The starting design is a 120-residue nanobody (VHH) that sits against a largely helical face of its target, a carrier domain-containing protein from Jeotgalibacillus.

Target sequence: MKSAKELEQLVVKLIAETFERHQPEEIDVMSHLQDDLDLDSVMMLHLIVEMELATGLEIPDESLSVEKLQTVQSLVQLMEERQREGMK

Starting design: EVQLVESGGGLVQAGGSLRLSCAASGFTVSSHLMTWYRQAPGKEREWVAAIIPRGTTFYADSVKGRFTISRDNSKNTVYLQMNSLKPEDTAVYYCNVMIRRRRGGFREYWGQGTQVTVSS

A model of the two together, with the target as the first chain:
Amino acid sequence: MKSAKELEQLVVKLIAETFERHQPEEIDVMSHLQDDLDLDSVMMLHLIVEMELATGLEIPDESLSVEKLQTVQSLVQLMEERQREGMK
Amino acid sequence: EVQLVESGGGLVQAGGSLRLSCAASGFTVSSHLMTWYRQAPGKEREWVAAIIPRGTTFYADSVKGRFTISRDNSKNTVYLQMNSLKPEDTAVYYCNVMIRRRRGGFREYWGQGTQVTVSS
């Protein structure tokens, strides 16, 4: 089970490795995925897939929306929620 | 070696259908985000459809309801079923994958593309 800080670090790492536009130091939990980091829909899907592979968790299809995944923090919080549900 | 080969394009009348194939080698399609893009002359390449490892599919608004992405894991092949084709669907269609490198980061691979021409 990963902490919120560990999940944040994973998201930042994946963004920096995949999308060479930003240094890890420029990314924080309040960064907007589309507005600040310029991730388009396909890049966001790629990020989601890599998060699922790294954690073994599944993000429900209804959670893959712009309204729910606006910031790095939003993604971290969603993954934390999925971890808690997987413990049932 | 990673390779993507598109096929199935051709000339079709408006309202017609085509099925594109993307045969992959050097990696397993079911373990990756697989996408279709298209590029019309003089335009930027645009995303069309995607399928993620667990099988969920996603579509650009311009093709939603008309196109279907799918895969056959036994053939390591991704498909794009295109129905109700319009002249504005005329483009070269490409499949795409990003694969994690051992040293970190990802490498992007594209096929050579297959031409789809829809006549009015």
């Amino acid at each position: 089970m990963k902490s919120a800080k560990e999940l944040e670090q994973l998201v930042v790492k994946l963004i920096a490795e995949t999308f060479e536009r930003h240094q890890p130091e420029e990314i924080d939990v309040m960064s907007h995925l589309q507005d600040d980091l310029d991730l388009d829909s396909v890049m966001m899907l790629h990020l989601i897939v890599e998060m699922e592979l790294a954690t073994g968790l599944e993000i429900p299809d209804e959670s893959l929306s712009v309204e729910k995944l606006q910031t790095v923090q939003s993604l971290v919080q969603l993954m934390e929620e999925r971890q808690r549900e997987g413990m049932k | 070696e990673v390779q993507l080969v598109e096929s199935g394009g051709g000339l079709v009348q408006a309202g017609g259908s085509l099925r594109l194939s993307c045969a992959a080698s050097g990696f397993t399609v079911s373990s990756h985000l697989m996408t279709w893009y298209r590029q019309a002359p003089g335009k930027e390449r645009e995303w069309v459809a995607a399928i993620i490892p667990r099988g969920t599919t996603f579509y650009a608004d311009s093709v939603k309801g008309r196109f279907t992405i799918s895969r056959d894991n036994s053939k390591n092949t991704v498909y794009l079923q295109m129905n109700s084709l319009k002249p504005e669907d005329t483009a070269v269609y490409y499949c795409n994958v990003m694969i994690r490198r051992r040293r970190g980061g990802f490498r992007e691979y594209w096929g050579q593309g297959t031409q789809v021409t829809v006549s009015s």

All structures and binding effects described here are computed, and none is measured. Numbering runs sequentially along each chain and follows no antibody scheme.

The binder's Leu33 (CDR1), Trp47 (framework), and Ile52, Pro53 and Phe58 (CDR2) cover a mostly hydrophobic patch formed by target Val42, Leu45, His46, Val49 and Leu64. Acidic residues flank it: binder Arg54 pairs with target Glu52 and Asp61, and binder Arg100 (CDR3) with target Glu17 and Glu50. Each candidate is made from the template, the best design so far.

## Candidate 1

Against the target, the variant with p.Ala50Val, p.Arg54Ala, p.Thr56Arg and p.Phe58Met is predicted to perform far worse than the starting design. Alanine cannot reproduce the salt bridges of Arg54 or its hydrogen bond to the backbone of target Ile59. The contacts of Thr56 with target Asp61 and of Phe58 with target Leu45 and Leu64 are also at stake. No reliable pose emerges, and the loss cannot be assigned to one change.

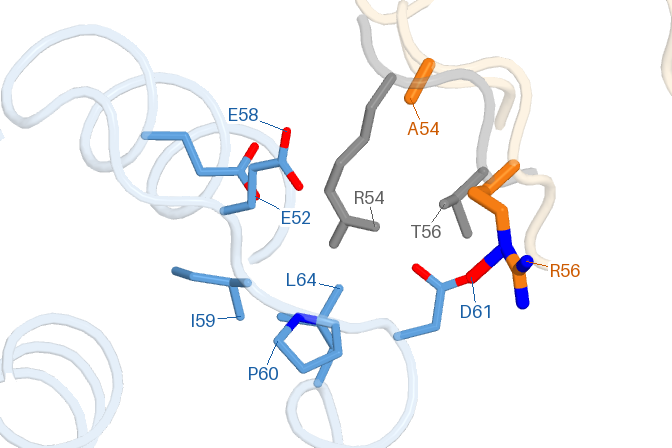
Changes p.Arg54Ala and p.Thr56Arg near target Glu52, Glu58, Ile59 and Asp61, with old side chains gray, new ones orange and target residues blue. Only one of the repeated predictions is pictured each time, with dashes for its possible hydrogen bonds; the discussion ignores those that don't recur across predictions.

## Candidate 2

The variant with p.Leu33Phe, p.Ile52Phe and p.Met98Asp is predicted to behave as an improved binder. Phe33 keeps the leucine's contacts with target Leu45 and His46 and adds Val42 and Val49. Phe52 extends from target Val49 to Leu45, Ile48 and Glu52, while Asp98, like the methionine, rests against target His46. Binder Pro53 gains target Leu53, and Thr56 loses its hold on target Asp61. The larger rings plausibly bury more hydrophobic surface, though the changes are not separated here. All three enter the template.

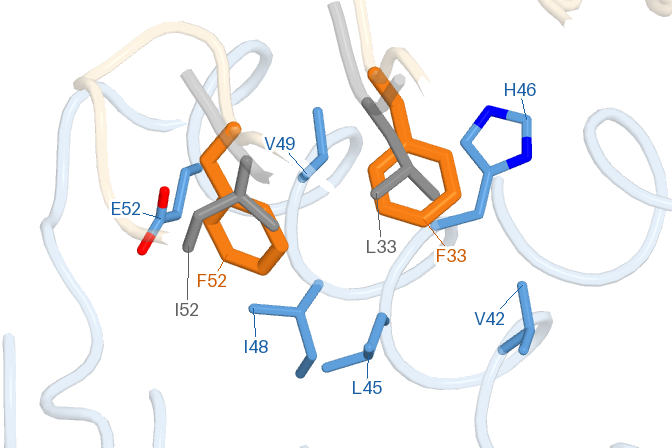
Changes p.Leu33Phe and p.Ile52Phe with target Val42, Leu45, His46, Ile48, Val49 and Glu52.

## Candidate 3

For p.Phe106Met, the predicted call is better than the template. In CDR3, Phe106 lies against target Glu17, Thr18, His46 and Glu50, whereas methionine keeps only Thr18 and Glu50. The contacts do not explain the gain, although a flexible chain may suit this polar edge better than a rigid ring. Met106 is carried forward.

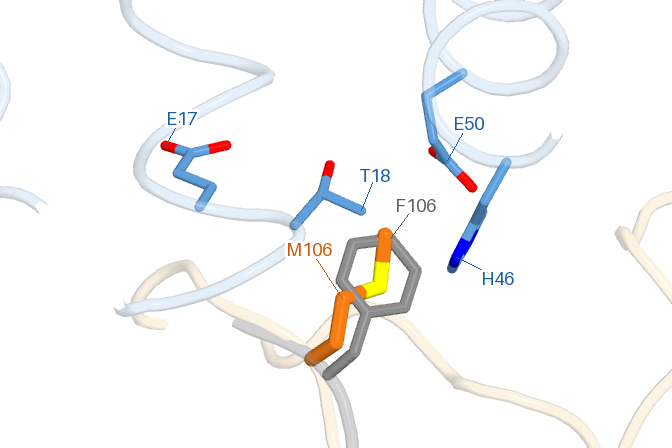
Change p.Phe106Met with target Glu17, Thr18, His46 and Glu50.

## Candidate 4

The variant with p.Phe33Tyr, p.Arg101Lys, p.Gly104Phe and p.Gly105Leu is expected to perform far worse than the template. It cannot be placed reliably, so any explanation rests on the old contacts. Tyrosine may push a hydroxyl into the patch around target Leu45 and Val49. Alternatively, replacing both glycines may restrict CDR3, or lysine may weaken the salt bridge from position 101 to target Glu20.

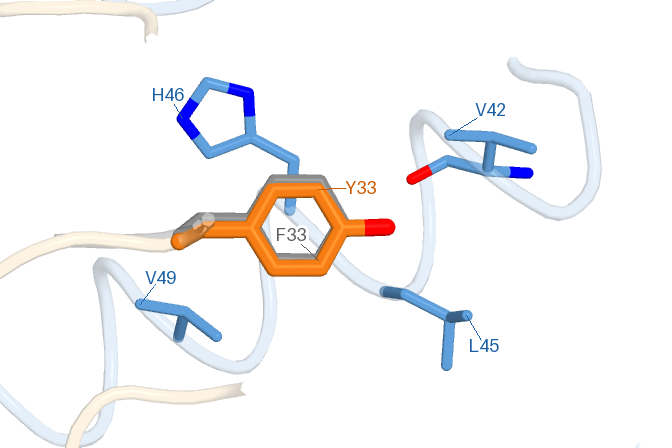
Change p.Phe33Tyr, laid onto the template's pose, with target Val42, Leu45, His46 and Val49.

## Candidate 5

With p.Phe33Leu, p.Phe52Tyr and p.Asp98Ser, the design is modelled as a severely compromised binder. Leu33 gives up target Val42, Ser98 only grazes target His46, and Pro53 loses target Leu53. Tyr52 retains the ring's packing and hydrogen-bonds to the backbone of target Leu45, while Gly105 gains a backbone hydrogen bond with target Glu17. These new bonds apparently fail to make up for the lost packing.

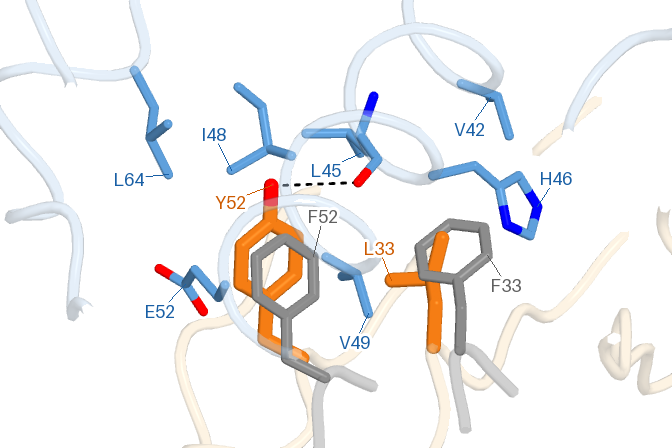
Changes p.Phe52Tyr and p.Phe33Leu with target Val42, Leu45, His46, Ile48 and Val49.

## Candidate 6

For p.Phe33Leu, p.Phe52Tyr, p.Phe58Leu and p.Asp98Thr, the computed call is far worse than the template. This set resembles the previous one but also removes the ring lying on target Leu45 and Leu64, and it yields no dependable pose. Thinner coverage of target Leu45 is a plausible cause.

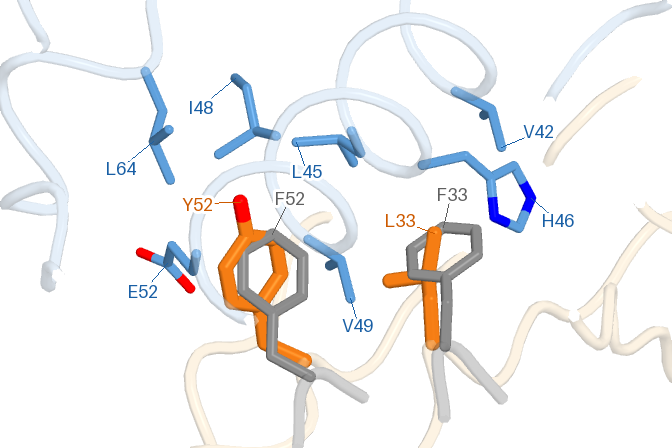
Changes p.Phe52Tyr and p.Phe33Leu near target Val42, Leu45, Val49 and Leu64.

## Candidate 7

Against the target, the p.Gly105Lys variant is predicted to perform on par with the template. The glycine only brushes target Glu17 and Glu20. Lysine settles against Glu20, but binder Arg101 loses its salt bridge to that same residue, so the effects may cancel. The template keeps Gly105.

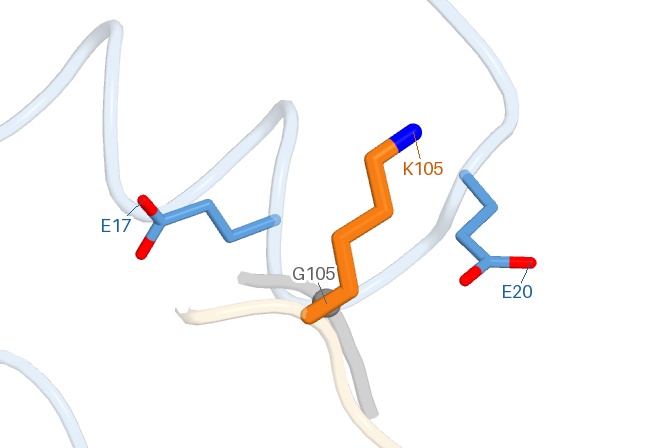
Change p.Gly105Lys with target Glu17 and Glu20.

## Candidate 8

The variant with p.Ser31Tyr, p.Phe52Thr and p.Pro53Ala is predicted to behave as a much poorer binder. In the template, Phe52 and Pro53 together cover target Leu45, Ile48, Val49 and Leu53, while Ser31 is peripheral. Smaller side chains would probably expose this surface, and losing proline may loosen CDR2, but no trustworthy pose is available to confirm either idea.

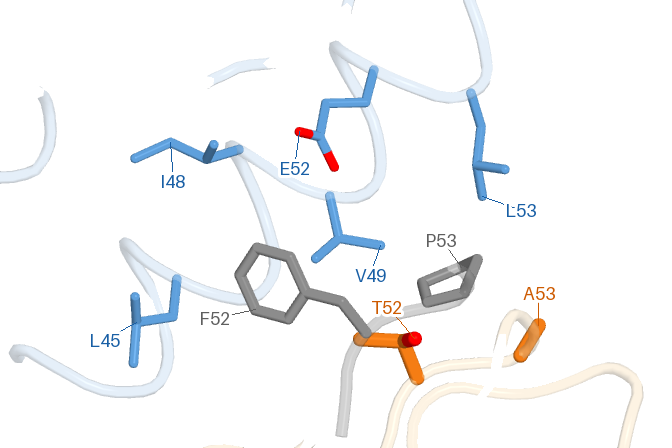
Changes p.Phe52Thr and p.Pro53Ala with target Leu45, Ile48, Val49 and Leu53.

## Candidate 9

For p.Phe52Leu, p.Thr56Ala and p.Arg100Phe, the predicted call is far worse than the template, with the binder's placement unresolved. Phenylalanine cannot replace the salt bridges of Arg100 to target Glu17 and Glu50, and Leu52 offers the hydrophobic patch less surface. Either seems a likelier cause than the loss of Thr56, which hardly reaches target Asp61.

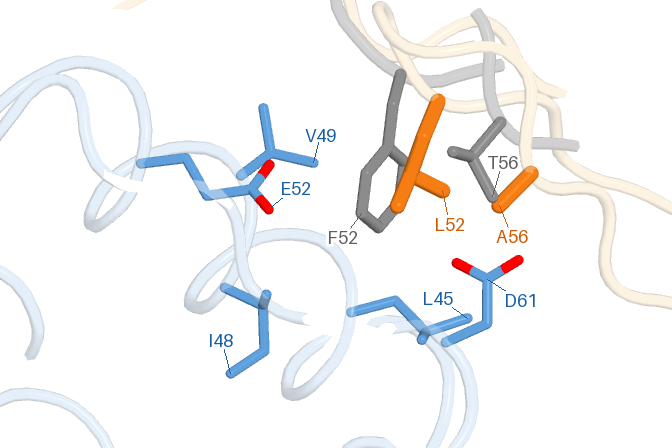
Changes p.Phe52Leu and p.Thr56Ala with target Leu45, Ile48, Val49 and Asp61.

## Candidate 10

The variant with p.Phe33Ile, p.Arg54Gly, p.Thr56Ser and p.Phe58Leu is computed to perform far worse than the template. It finds no convincing pose. Aromatic packing on target Leu45 is removed along with the charge pairing to target Glu52 and Asp61, so both the centre and the rim of the interface probably suffer.

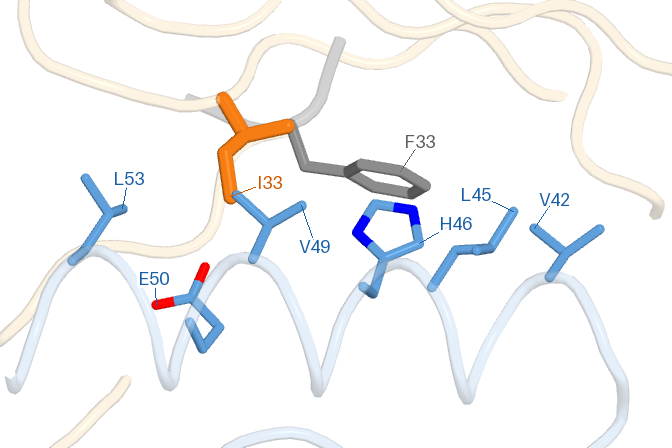
Change p.Phe33Ile with target Val42, Leu45, His46 and Val49.

## Candidate 11

With p.Ser31Phe, p.Phe33Arg and p.Gly104Asn, the design is expected to behave as a severely compromised binder. Ser31 and Gly104 make only marginal contact in the template, which directs suspicion to position 33, where arginine would bring a charge among target Val42, Leu45 and Val49. Burying an unpaired charge is costly, though the variant's own geometry is uncertain.

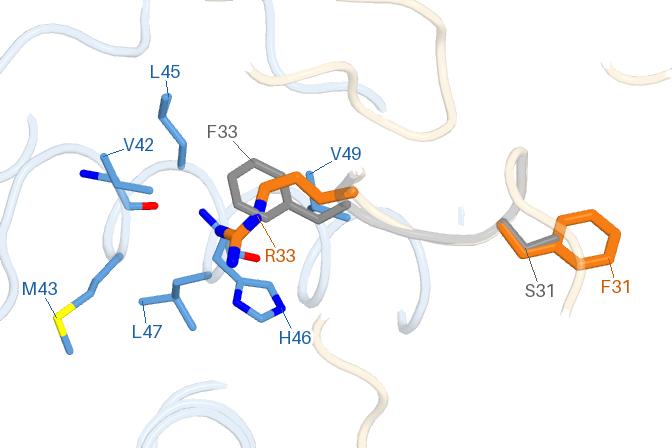
Changes p.Phe33Arg and p.Ser31Phe, laid onto the template's pose, with target Val42, Leu45, His46 and Val49.

## Candidate 12

For p.Arg54Tyr, p.Thr56Phe, p.Gly104Phe and p.Met106Phe, the modelled call is far worse than the template, and no reliable complex results. All four changes put rings at the polar margins of the site, and tyrosine lacks the charge with which Arg54 engages target Glu52 and Asp61. Lost charge pairing and crowding may both contribute.

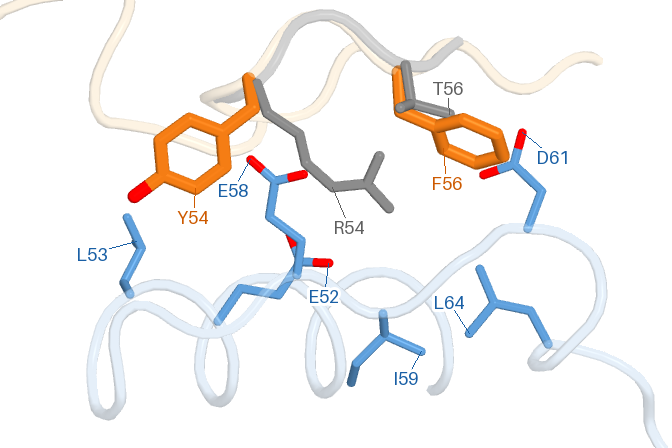
Changes p.Arg54Tyr and p.Thr56Phe, laid onto the template's pose, with target Glu52, Glu58, Ile59 and Asp61.

## Candidate 13

Against the target, the variant with p.Thr56Ser, p.Arg102Pro, p.Gly104Tyr and p.Arg107Glu is predicted to perform better than the template. Ser56 hydrogen-bonds to target Asp61, which the threonine only skims. Pro102, Tyr104 and Glu107 make no persistent target contact, and binder Arg101 loses its salt bridge with target Glu20. The gain could come from the new bond or from an indirect effect on the shape of CDR3. All four changes join the template.

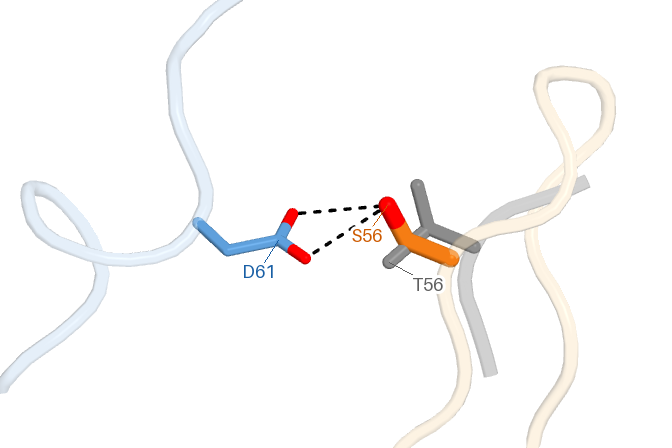
Change p.Thr56Ser with target Asp61.

## Candidate 14

The variant with p.Ser56Lys, p.Phe58Ile and p.Met106His is modelled as a much weaker binder, without a settled pose. It replaces the serine bonded to target Asp61, the ring on target Leu45, Asp61 and Leu64, and the methionine against target Thr18 and Glu50. Any of these could matter, and offering a positive charge near target Asp61 does not rescue the combination.

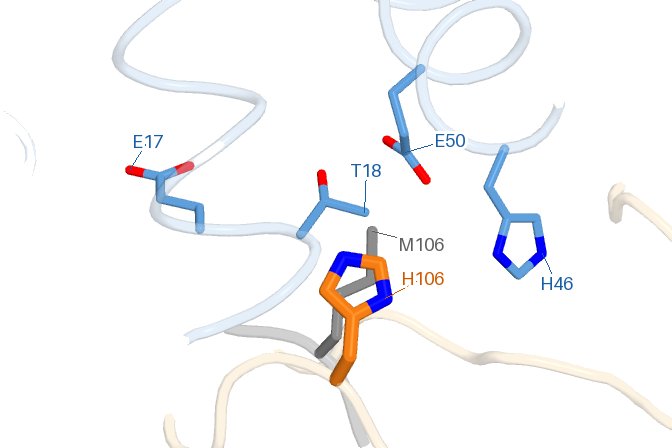
Change p.Met106His with target Glu17, Thr18, His46 and Glu50.

## Candidate 15

For p.Phe52Ile, the predicted call is worse than the template. Here Phe52 spans target Leu45, Ile48, Val49 and Leu64, whereas isoleucine reaches only Leu45 and Val49. Binder Trp47 also loses target Leu45. This reversion isolates position 52 and supports the inference that the ring's broader coverage contributes to the gain in candidate 2.

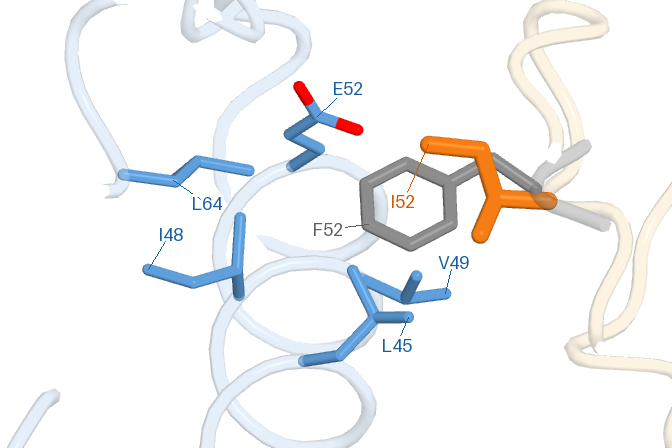
Change p.Phe52Ile with target Leu45, Ile48, Val49 and Leu64.

## Candidate 16

The variant with p.Phe52Ile, p.Asp98Met, p.Pro102Arg and p.Met106Phe is expected to perform worse than the template. Ile52 holds only target Val49, and Trp47 again loses target Leu45. Met98 and Phe106 both touch target His46, Arg101 regains target Glu20, and Tyr104 hydrogen-bonds to the backbone of target Ala16 and Glu17. The peripheral gains seem insufficient to offset the smaller side chain at position 52.

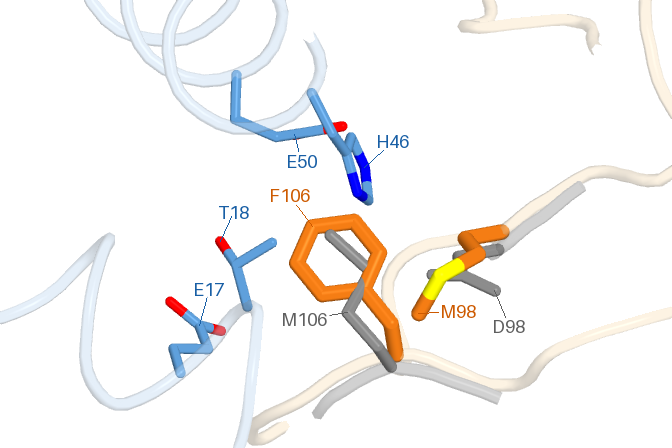
Changes p.Met106Phe and p.Asp98Met with target Glu17, Thr18, His46 and Glu50.

## Candidate 17

With p.Phe33Leu, p.Phe52Met and p.Arg54Lys, the design is predicted to behave as a compromised binder. Lys54 preserves the arginine's salt bridges and backbone hydrogen bond, but not its packing against target Glu52 and Glu58. Leu33 loses target Val42, Met52 loses target Leu45 and Leu64, and Trp47 parts from target Leu45. Retaining charge while shedding packing appears to be insufficient.

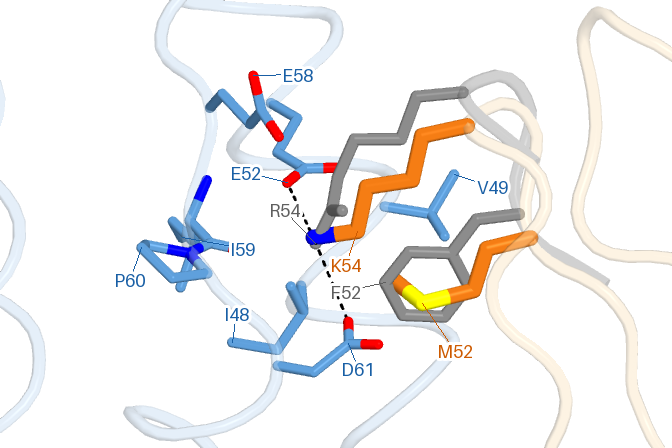
Changes p.Arg54Lys and p.Phe52Met with target Ile48, Val49, Glu52, Glu58, Ile59 and Asp61.

## Candidate 18

For p.Phe33Trp, the computed call is far worse than the template. This change alone leaves the binder without a credible pose. Phe33 fits among target Val42, Leu45, His46 and Val49, and the larger indole probably exceeds the space available.

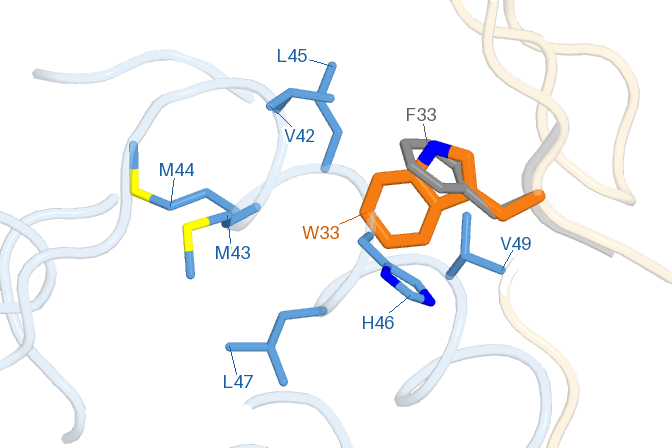
Change p.Phe33Trp, laid onto the template's pose, with target Val42, Leu45, His46 and Val49.

## The final design and the target's preferences

Candidate 13 is the best design overall, predicted to bind far better than the start through a confidently modelled interface. It carries p.Leu33Phe, p.Ile52Phe, p.Thr56Ser, p.Met98Asp, p.Arg102Pro, p.Gly104Tyr, p.Phe106Met and p.Arg107Glu.

Final design: EVQLVESGGGLVQAGGSLRLSCAASGFTVSSHFMTWYRQAPGKEREWVAAIFPRGSTFYADSVKGRFTISRDNSKNTVYLQMNSLKPEDTAVYYCNVDIRRPRYGMEEYWGQGTQVTVSS

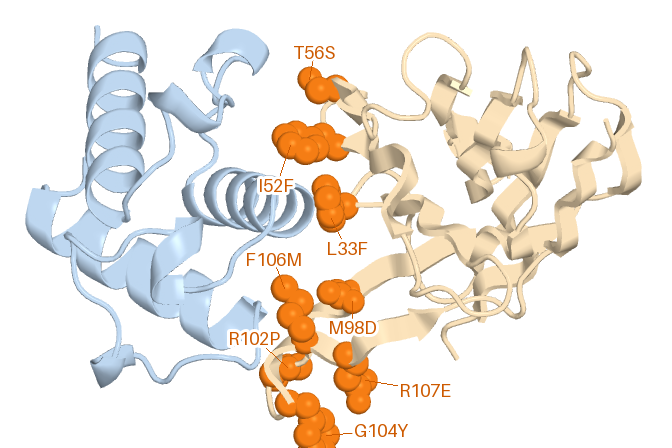
The final complex, with the target pale blue, the binder pale orange and side chains that differ from the start as orange spheres.

The predictions favor a closely fitted aromatic centre, with binder Phe33, Trp47, Phe52 and Phe58 covering the patch around target Leu45 and Val49. Single changes support phenylalanine over isoleucine at position 52, phenylalanine over tryptophan at 33, and methionine over phenylalanine at 106, beside target Thr18 and Glu50.

At the acidic rim they favor binder Arg54 facing target Glu52 and Asp61, Arg100 facing target Glu17 and Glu50, and a small hydrogen-bond donor at position 56. These preferences, like those for Phe58 and for Asp98 against target His46, rest on contacts and combined changes and are less certain. Contact with target Glu20 appears dispensable.

Designs are predicted to fare worse when the central rings are shrunk, enlarged or made polar, or when Arg54 or Arg100 loses its charge, although most such changes are seen only in combination. Extra peripheral hydrogen bonds do not appear to compensate for poorer coverage of the hydrophobic centre.